Engineer: The target is a DUF2807 domain-containing protein from Bacteroidia: MKYITLVVALAITSFSGLRAQSIETRELAPFENLRISRGINVTLVEGESPMAEIHIENAPTSEVVIEQNSKELSIRMKGRTYGDEVAVNVYLHFQNLKNINILSGGGLYSQWDIELEKLRIEAGSNTEIELLELTIGELEISAATTEIELAGEANIFRLNATAGADVKAGEFHVKEADIRANTGADIEIWVTEKLKARLGTGSELKYKGNPPVVESSLSLGAKIDAVEDFWD

The starting design is an 83-residue minibinder: NEEAKKKFIKAFKELAEIYKKEVGVDNENFKHIQSDYDLLKDDEDLTAEEWKEFGSILLLDLKAEILFARLDKEEEEEEEKKQ

Predicted starting complex, target first:
Amino acid sequence: MKYITLVVALAITSFSGLRAQSIETRELAPFENLRISRGINVTLVEGESPMAEIHIENAPTSEVVIEQNSKELSIRMKGRTYGDEVAVNVYLHFQNLKNINILSGGGLYSQWDIELEKLRIEAGSNTEIELLELTIGELEISAATTEIELAGEANIFRLNATAGADVKAGEFHVKEADIRANTGADIEIWVTEKLKARLGTGSELKYKGNPPVVESSLSLGAKIDAVEDFWD
Amino acid sequence: NEEAKKKFIKAFKELAEIYKKEVGVDNENFKHIQSDYDLLKDDEDLTAEEWKEFGSILLLDLKAEILFARLDKEEEEEEEKKQ
């Protein structure tokens, strides 16, 4: 009978895919600055009080160190020898944020919409940023080899991208953008009023929004293209 | 600007030596940081401002890793005293 075989196969597959998961909640003091250590993924959640909900696979939650000094919150792992099977996700409840530092191997995400006046993010090598429901006055990102996806809206977007950073911000509608890209960075944006771009060393910028003001400086194999439709 | 490039290269090399002593070179993140450094140091199209901006990103990574290595040692020493 086909059903008996499927049940056994599903049960075997399910058991082989299980991971041990531990969850812990920690109350925090107020913070406005966040530092994410390597190997830690932080999902931002706007909330009423500062707290961290730690989800870790294949290690105890005690291996996650959270330290606070003044308004700075730092999240790291103990030691440096954890393998790929250890996965750390921290749902971080915040009220306001000004600065985020993402160290190599870290990741930054959002669960719901995020509303801020100004935010600066600095991201090291081999990092990931995915913020898909932003309403923000000014966003500034400086990134090395980083995969970045943004959606929502802003008044001002400043981007400094290098070392093959890949920025997909075609659903991030900004009024003014100031883009500096070098060393093979690849950028997609939607800008409606003013675009300022300095592109070098094989970097590429594609933009939508038909801004009436475009100021660009290109060198060494850089490309800039106005596109009409991302659907084609 | 050659002066900004020289300052960055000097700072990176000094921090990389400290990193190797305290963290070790088999760290996957160090390999990525080193790869990005190698790309930037050979890029002849960077301005002085770009050297400062992109260089500071890599230097911050190294500085943070060194700090964490020192904190790990302090925590290890405190645990040993409690035993």
């Amino acid at each position: 009978m086909k059903y008996i075989t499927l049940v056994v196969a599903l049960a075997i597959t399910s058991f082989s895919g299980l991971r041990a998961q531990s969850i812990e909640t920690r109350e925090l003091a107020p913070f406005e600055n966040l530092r994410i250590s390597r190997g830690i993924n932080v999902t931002l959640v706007e909330g009423e009080s500062p707290m961290a909900e730690i989800h870790i696979e294949n290690a105890p939650t005690s291996e996650v160190v959270i330290e606070q000094n003044s308004k700075e919150l730092s999240i790291r792992m103990k030691g440096r020898t954890y393998g790929d099977e250890v996965a750390v996700n921290v749902y971080l409840h915040f009220q306001n944020l000004k600065n985020i530092n993402i160290l190599s191997g870290g990741g930054l995400y959002s669960q719901w919409d995020i509303e801020l006046e100004k935010l600066r993010i600095e991201a090291g090598s081999n990092t990931e940023i995915e913020l898909l429901e932003l309403t923000i006055g000014e966003l500034e990102i400086s990134a090395a080899t980083t995969e970045i996806e943004l959606a929502g809206e802003a008044n001002i977007f400043r981007l400094n991208a290098t070392a093959g950073a890949d920025v997909k911000a075609g659903e991030f509608h900004v009024k003014e953008a100031d883009i500096r890209a070098n060393t093979g960075a690849d950028i997609e944006i939607w800008v409606t009023e003013k675009l300022k771009a300095r592109l070098g060393t094989g970097s590429e910028l594609k933009y939508k929004g038909n801004p009436p003001v475009v100021e660009s400086s290109l060198s060494l194999g850089a490309k800039i293209d106005a596109v009409e439709d991302f659907w084609d | 600007n050659e002066e900004a490039k020289k300052k960055f290269i000097k700072a990176f090399k000094e921090l990389a030596e400290i990193y190797k002593k305290e963290v070790g070179v088999d760290n996957e993140n160090f390999k990525h940081i080193q790869s990005d450094y190698d790309l930037l140091k050979d890029d002849e199209d960077l301005t002085a401002e770009e050297w400062k901006e992109f260089g500071s990103i890599l230097l911050l990574d190294l500085k943070a890793e060194i700090l964490f290595a020192r904190l790990d040692k302090e925590e290890e020493e405190e645990e040993e005293k409690k035993q």

Where does it sit?

Analyst: Its second and third helices and their connecting loop lie across the target's strands and loops. There, small residues such as S104, S125, S142 and T162 are flanked by arginines, including R38, R76 and R120. Every structure and outcome here is computed, with no measured affinities behind them.

Engineer: Binder I57, in helix 3, rests against target S142 and A143. Does I57V give a stronger or weaker binder?

Analyst: Weaker, by prediction, with no reliable placement on the target. Valine is probably too short to fill the space over these small residues.

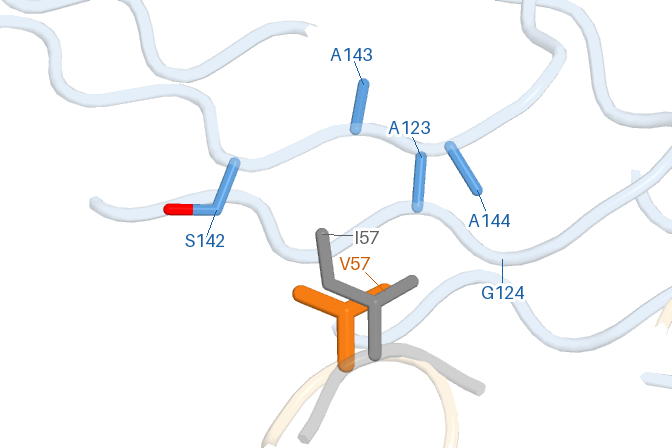
I57V near target S142 and A143, with the old side chain gray, the new one orange and target residues blue. In every panel, a dashed line is a polar contact in that particular model; the text goes by what most predictions agree on, which may be fewer bonds.

Engineer: Binder loop residue N27 grazes target R38 and R80, while L39 grazes target T183. Would N27D with L39A make the binder better?

Analyst: Probably, yes; predicted binding improves, and this becomes the current lead. D27 forms a salt bridge with target R38, which also gains a hydrogen bond from binder Y19. A39 stays peripheral. The charge pairing is a plausible cause, though neither mutation is tested alone.

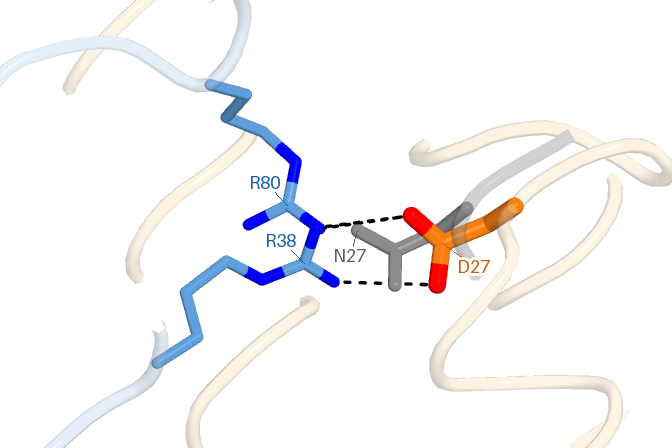
N27D beside target R38 and R80.

Engineer: Binder D36 hydrogen-bonds to target S125 and T145, E50 pairs with target R198, and E53 with target R120. With D36E, E50Q and E53M, is binding predicted to drop?

Analyst: Yes, steeply, and no dependable pose emerges. Removing acids that face arginines could hurt, as could lengthening residue 36, but this mutant cannot separate them.

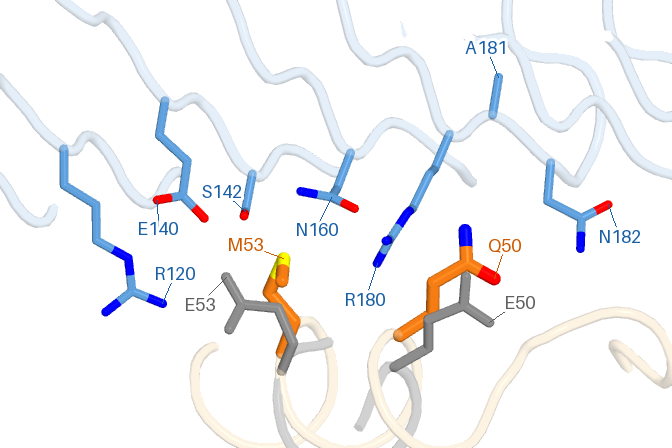
E53M and E50Q near target R120, S142, R180 and N182.

Engineer: Besides bridging to target R120, binder E53 hydrogen-bonds to target S142 and sits near the target's acidic E122 and E140. Is E53A alone better than the current lead?

Analyst: No, it is predicted to be poorer. Alanine makes no lasting target contact. The lost salt bridge and hydrogen bond apparently outweigh any relief from repulsion.

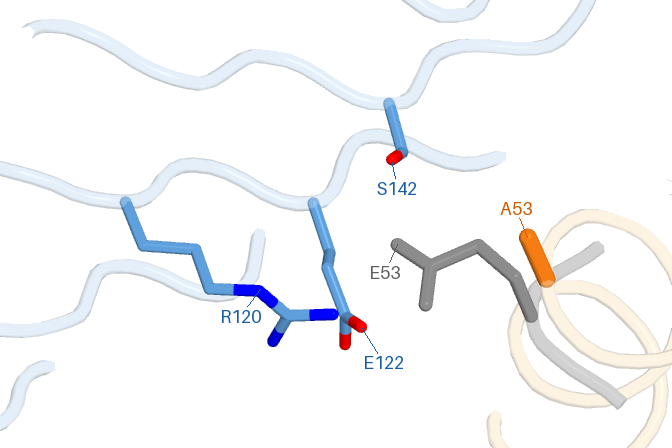
E53A facing target R120, E122 and S142.

Engineer: Binder D36, in helix 2, bonds to target S125 and T145, including the latter's backbone. Is binding preserved, improved or reduced by D36T?

Analyst: Greatly improved in the prediction, making this the current lead. Threonine keeps hydrogen bonds to both residues, while binder L40 settles against target T162 and binder D43 engages target T183. A neutral hydroxyl probably suits this uncharged patch because it costs less to strip of water than a carboxylate.

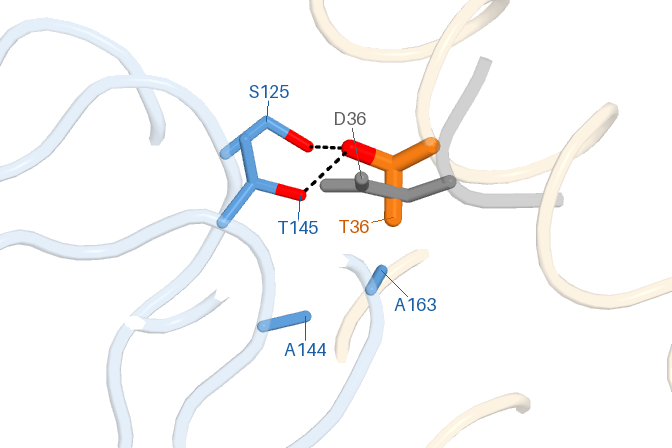
D36T beside target S125 and T145.

Engineer: Binder loop residue D45 hydrogen-bonds to target T201 and S219. E50 pairs with target R180 and R198, and L71 skims target E67 and R76. Do D45T, E50Q and L71K damage binding?

Analyst: They don't; predicted binding improves, and the current lead takes all three. T45 hydrogen-bonds to target N182 and T201, Q50 to target N160 and N182, and K71 forms a salt bridge with target E67. Neutral polar groups seem to suit the asparagines, but the credit belongs to the set.

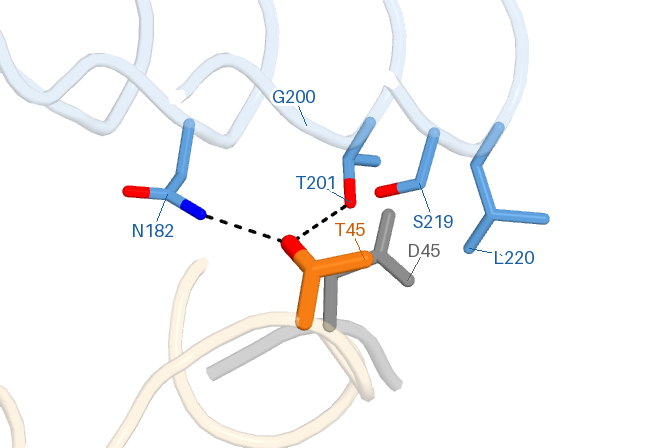
D45T among target N182, G200, T201, S219 and L220.

Engineer: Binder T45 holds those bonds and nestles against target G200 and L220, while L60 leans on target R35. Is T45R with L60I stronger or weaker?

Analyst: Weaker, as modelled. R45 loses the hydrogen bonds, and both new residues only brush the target. Arginine may be too long for threonine's close fit, though L60I could contribute.

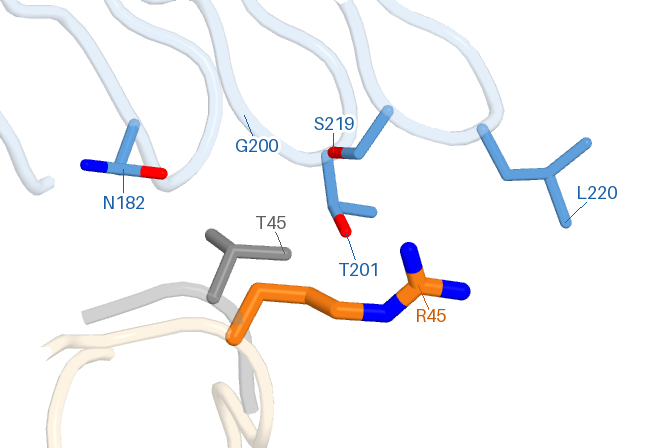
T45R near target N182, T201, S219 and L220.

Engineer: Along helix 3, binder L60 meets target R35, K71 pairs with target E67, and D72 with target R76. Would L60Y, K71E and D72Q help?

Analyst: Probably not; the prediction looks worse. Y60 hydrogen-bonds to target R35 and E71 takes over R76, but the E67 pairing disappears and binder F68 leaves R76. Q72 merely rests against target R80. The new bonds apparently do not repay those losses.

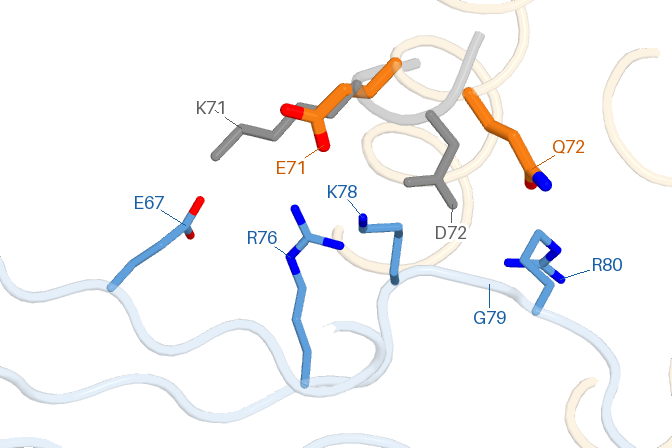
D72Q and K71E near target E67, R76 and R80.

Engineer: Binder L46, in the connecting loop, lies against target N182. Is binding predicted to drop with L46R?

Analyst: Yes, sharply. Arginine hydrogen-bonds to target T162, N182 and T183, but binder T45 and Q50 lose side-chain bonds to N182, and Q50 also loses target N160. It probably disrupts a network that leucine leaves intact.

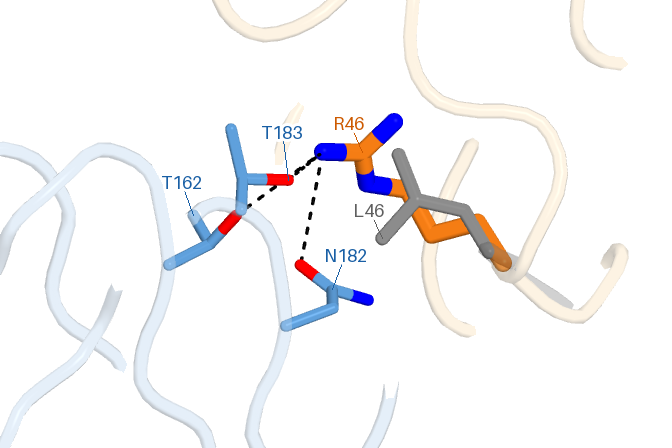
L46R beside target T162, N182 and T183.

Engineer: Binder E53 now pairs with target R120 and hydrogen-bonds to target S142 and N160. Does E53F beat the current lead?

Analyst: No, its predicted binding is far poorer. The ring touches S142 but replaces none of the polar bonds. Alanine also loses here, so the carboxylate seems to matter more than bulk.

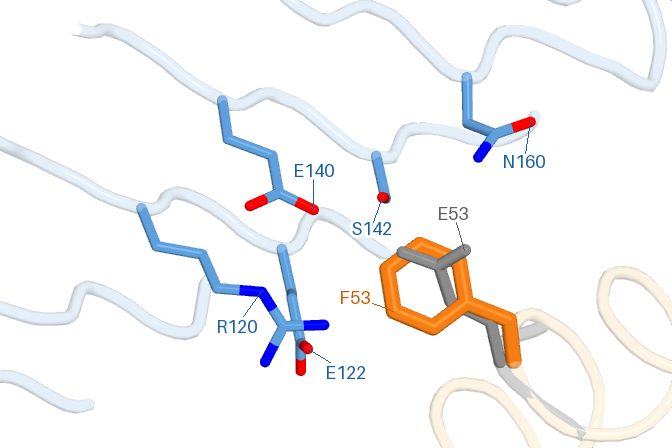
E53F near target R120, S142 and N160.

Engineer: Binder N29 contacts target R38 and bonds to the backbone of target S104, while A69 grazes target R80. Do N29Q and A69D preserve, improve or reduce binding?

Analyst: They preserve it in the prediction, so the current lead stays. Q29 hydrogen-bonds to target S104 and G105, D69 remains marginal, and binder Y19 and D27 switch from target R38 to R80. These look like even trades.

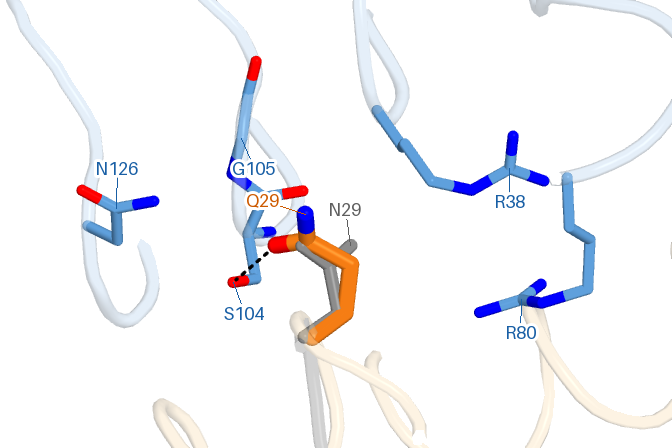
N29Q near target R38, S104 and G105.

Engineer: Binder D27 pairs with target R38, A39 skims target A163 and T183, and I57 sits against target E122 and S142. Do D27Y, A39L and I57H damage binding?

Analyst: They do; predicted binding suffers badly, leaving no trustworthy pose. D27Y removes a charge partner, and histidine may fit poorly where even valine loses ground. Their shares are unknown.

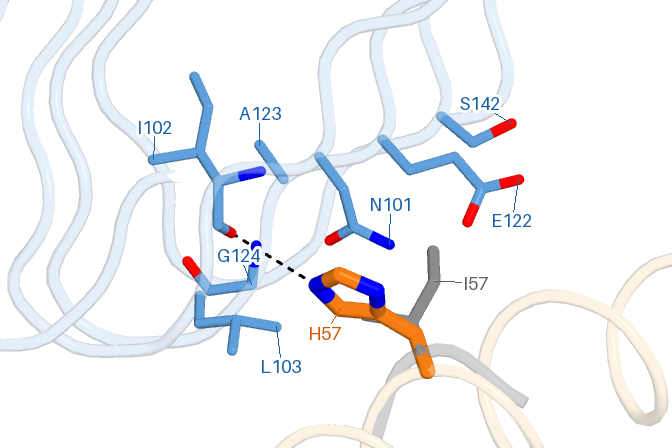
I57H near target L103, E122 and S142.

Engineer: Binder L60 touches target R35, while D72 pairs with target R76 and bonds to the backbone of target G79. Stronger or weaker with L60M and D72I?

Analyst: The prediction is weaker. M60 shifts to target L103, and I72 touches G79 without bonding. Binder K71 now sits near the like-charged R76, so losing the acid may leave repulsion uncompensated.

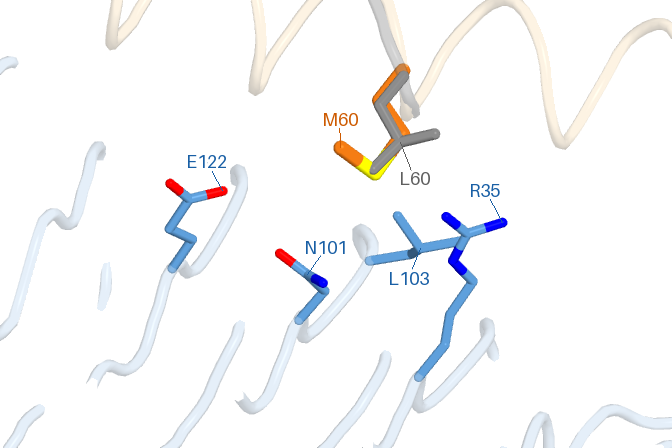
L60M near target R35 and L103.

Engineer: Binder L60 leans on target R35, A69 grazes target R80, and E78 has no lasting contact. Would L60E, A69D and E78K make it better?

Analyst: Probably not; predicted binding looks unchanged, and none is kept. E60 gains a salt bridge with target R35, while binder positions 69 and 78 make no steady contact. Binder Y19 and D27 lose target R38, perhaps cancelling the gain.

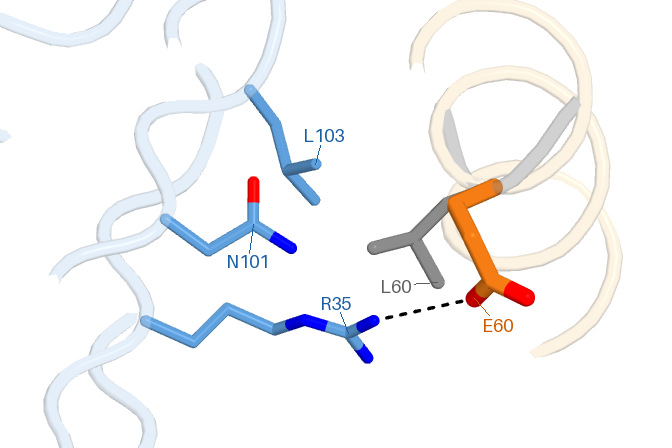
L60E near target R35, N101 and L103.

Engineer: Binder E49 has no steady partner, and F68 lies against target S37 and R76. With E49D and F68K, is a drop predicted?

Analyst: Yes, a large one, with no convincing bound arrangement. F68K is the likelier cause, since it replaces a ring lying against arginine with a positive charge, but it is not isolated.

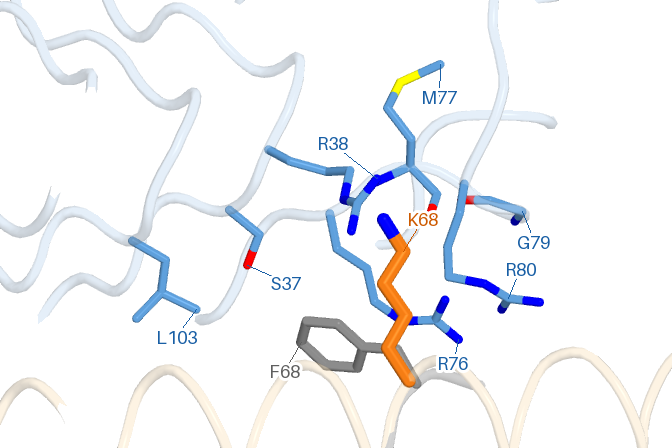
F68K, laid onto the earlier design's pose, near target S37, R38 and R76.

Engineer: Binder F54 covers target S142, A143, A144, N160 and T162. F68 and D72 both meet target R76. Is the F54Y, F68K, D72W mutant better than the current lead?

Analyst: No, it is predicted to be much poorer, and its placement is uncertain. Both mutants containing F68K fare badly, though here tyrosine's hydroxyl may crowd the surface and tryptophan removes the acid facing R76.

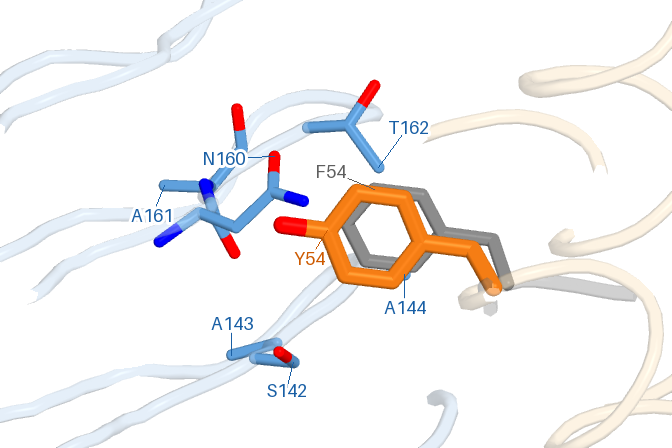
F54Y, laid onto the earlier design's pose, over target S142, A143, A144, N160 and T162.

Engineer: Binder F54 covers that patch, and A69 just reaches target R80. Is binding preserved, improved or reduced by F54M with A69Q?

Analyst: Preserved, computationally, so the current lead stands. Methionine still covers target S142, N160 and T162, while Q69 has no stable partner. A flexible hydrophobic side chain can apparently stand in for the ring.

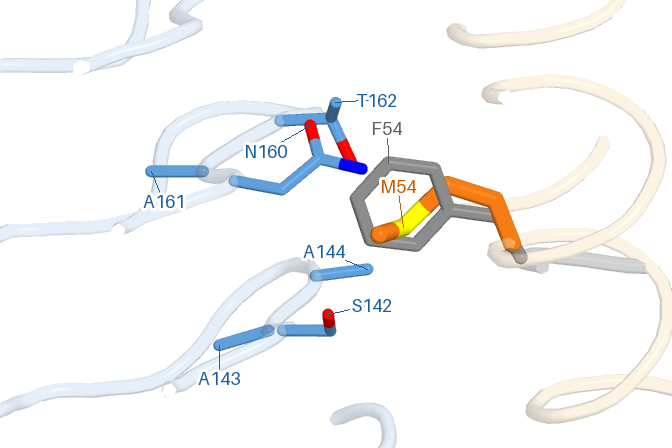
F54M over target S142, N160 and T162.

Engineer: Binder A39 skims target A163 and T183, D61 bonds to the backbone of target S104, and D72 pairs with target R76. Do A39P, D61E and D72N damage binding?

Analyst: They do, severely, according to the prediction. E61 bonds to target S125 instead, and binder N29 also loses the S104 backbone. N72 keeps its bond to target G79 but loses the salt bridge. P39 hardly touches the target, yet proline may distort helix 2. Any of these could contribute.

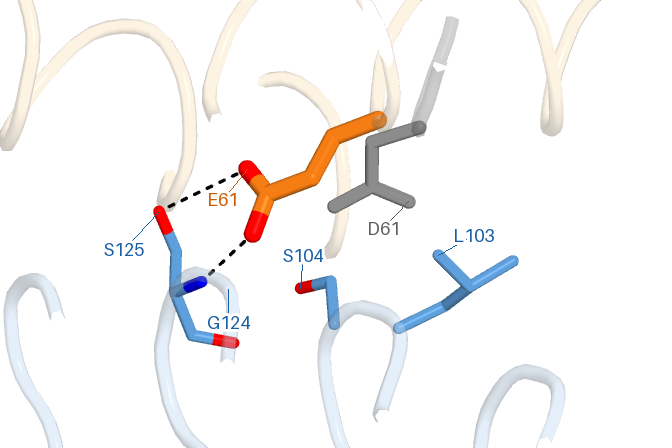
D61E near target S104, G124 and S125.

Engineer: Which design is best overall?

Analyst: The one carrying N27D, D36T, L39A, D45T, E50Q and L71K. It is predicted to bind far better than the start, with a confidently modelled interface: NEEAKKKFIKAFKELAEIYKKEVGVDDENFKHIQSTYDALKDDETLTAEQWKEFGSILLLDLKAEILFARKDKEEEEEEEKKQ

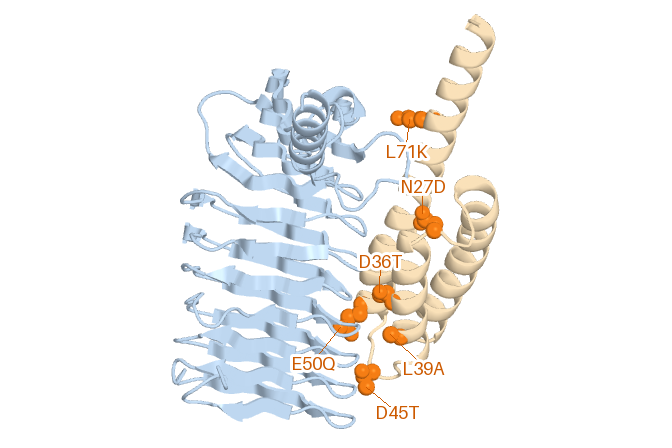
The final complex, with the target pale blue, the binder pale orange and side chains that differ from the start as orange spheres.

Engineer: What does this target want from a binder?

Analyst: The predictions favor neutral polar groups against its serines, threonines and asparagines. The clearest case is binder T36 at target S125 and T145. Binder T45 and Q50 around target N182 agree, though they arrive together with K71.

They also favor hydrophobic cover of the right size: binder I57 near target S142, phenylalanine or methionine at 54, L46 against target N182, and probably F68 against target R76.

Charges do best with a partner, above all binder E53 with target R120. Evidence from combined mutations also supports binder D27 with target R38, D72 with target R76, K71 with target E67, and D61 at the target S104 backbone. Binder positions 29 and 69 look more tolerant.

The predictions argue against shortening I57, removing the acid at 53 or probably 72, placing lysine at 68, and putting arginine at 46 or perhaps 45. New hydrogen bonds offer little when they displace a network that already fits.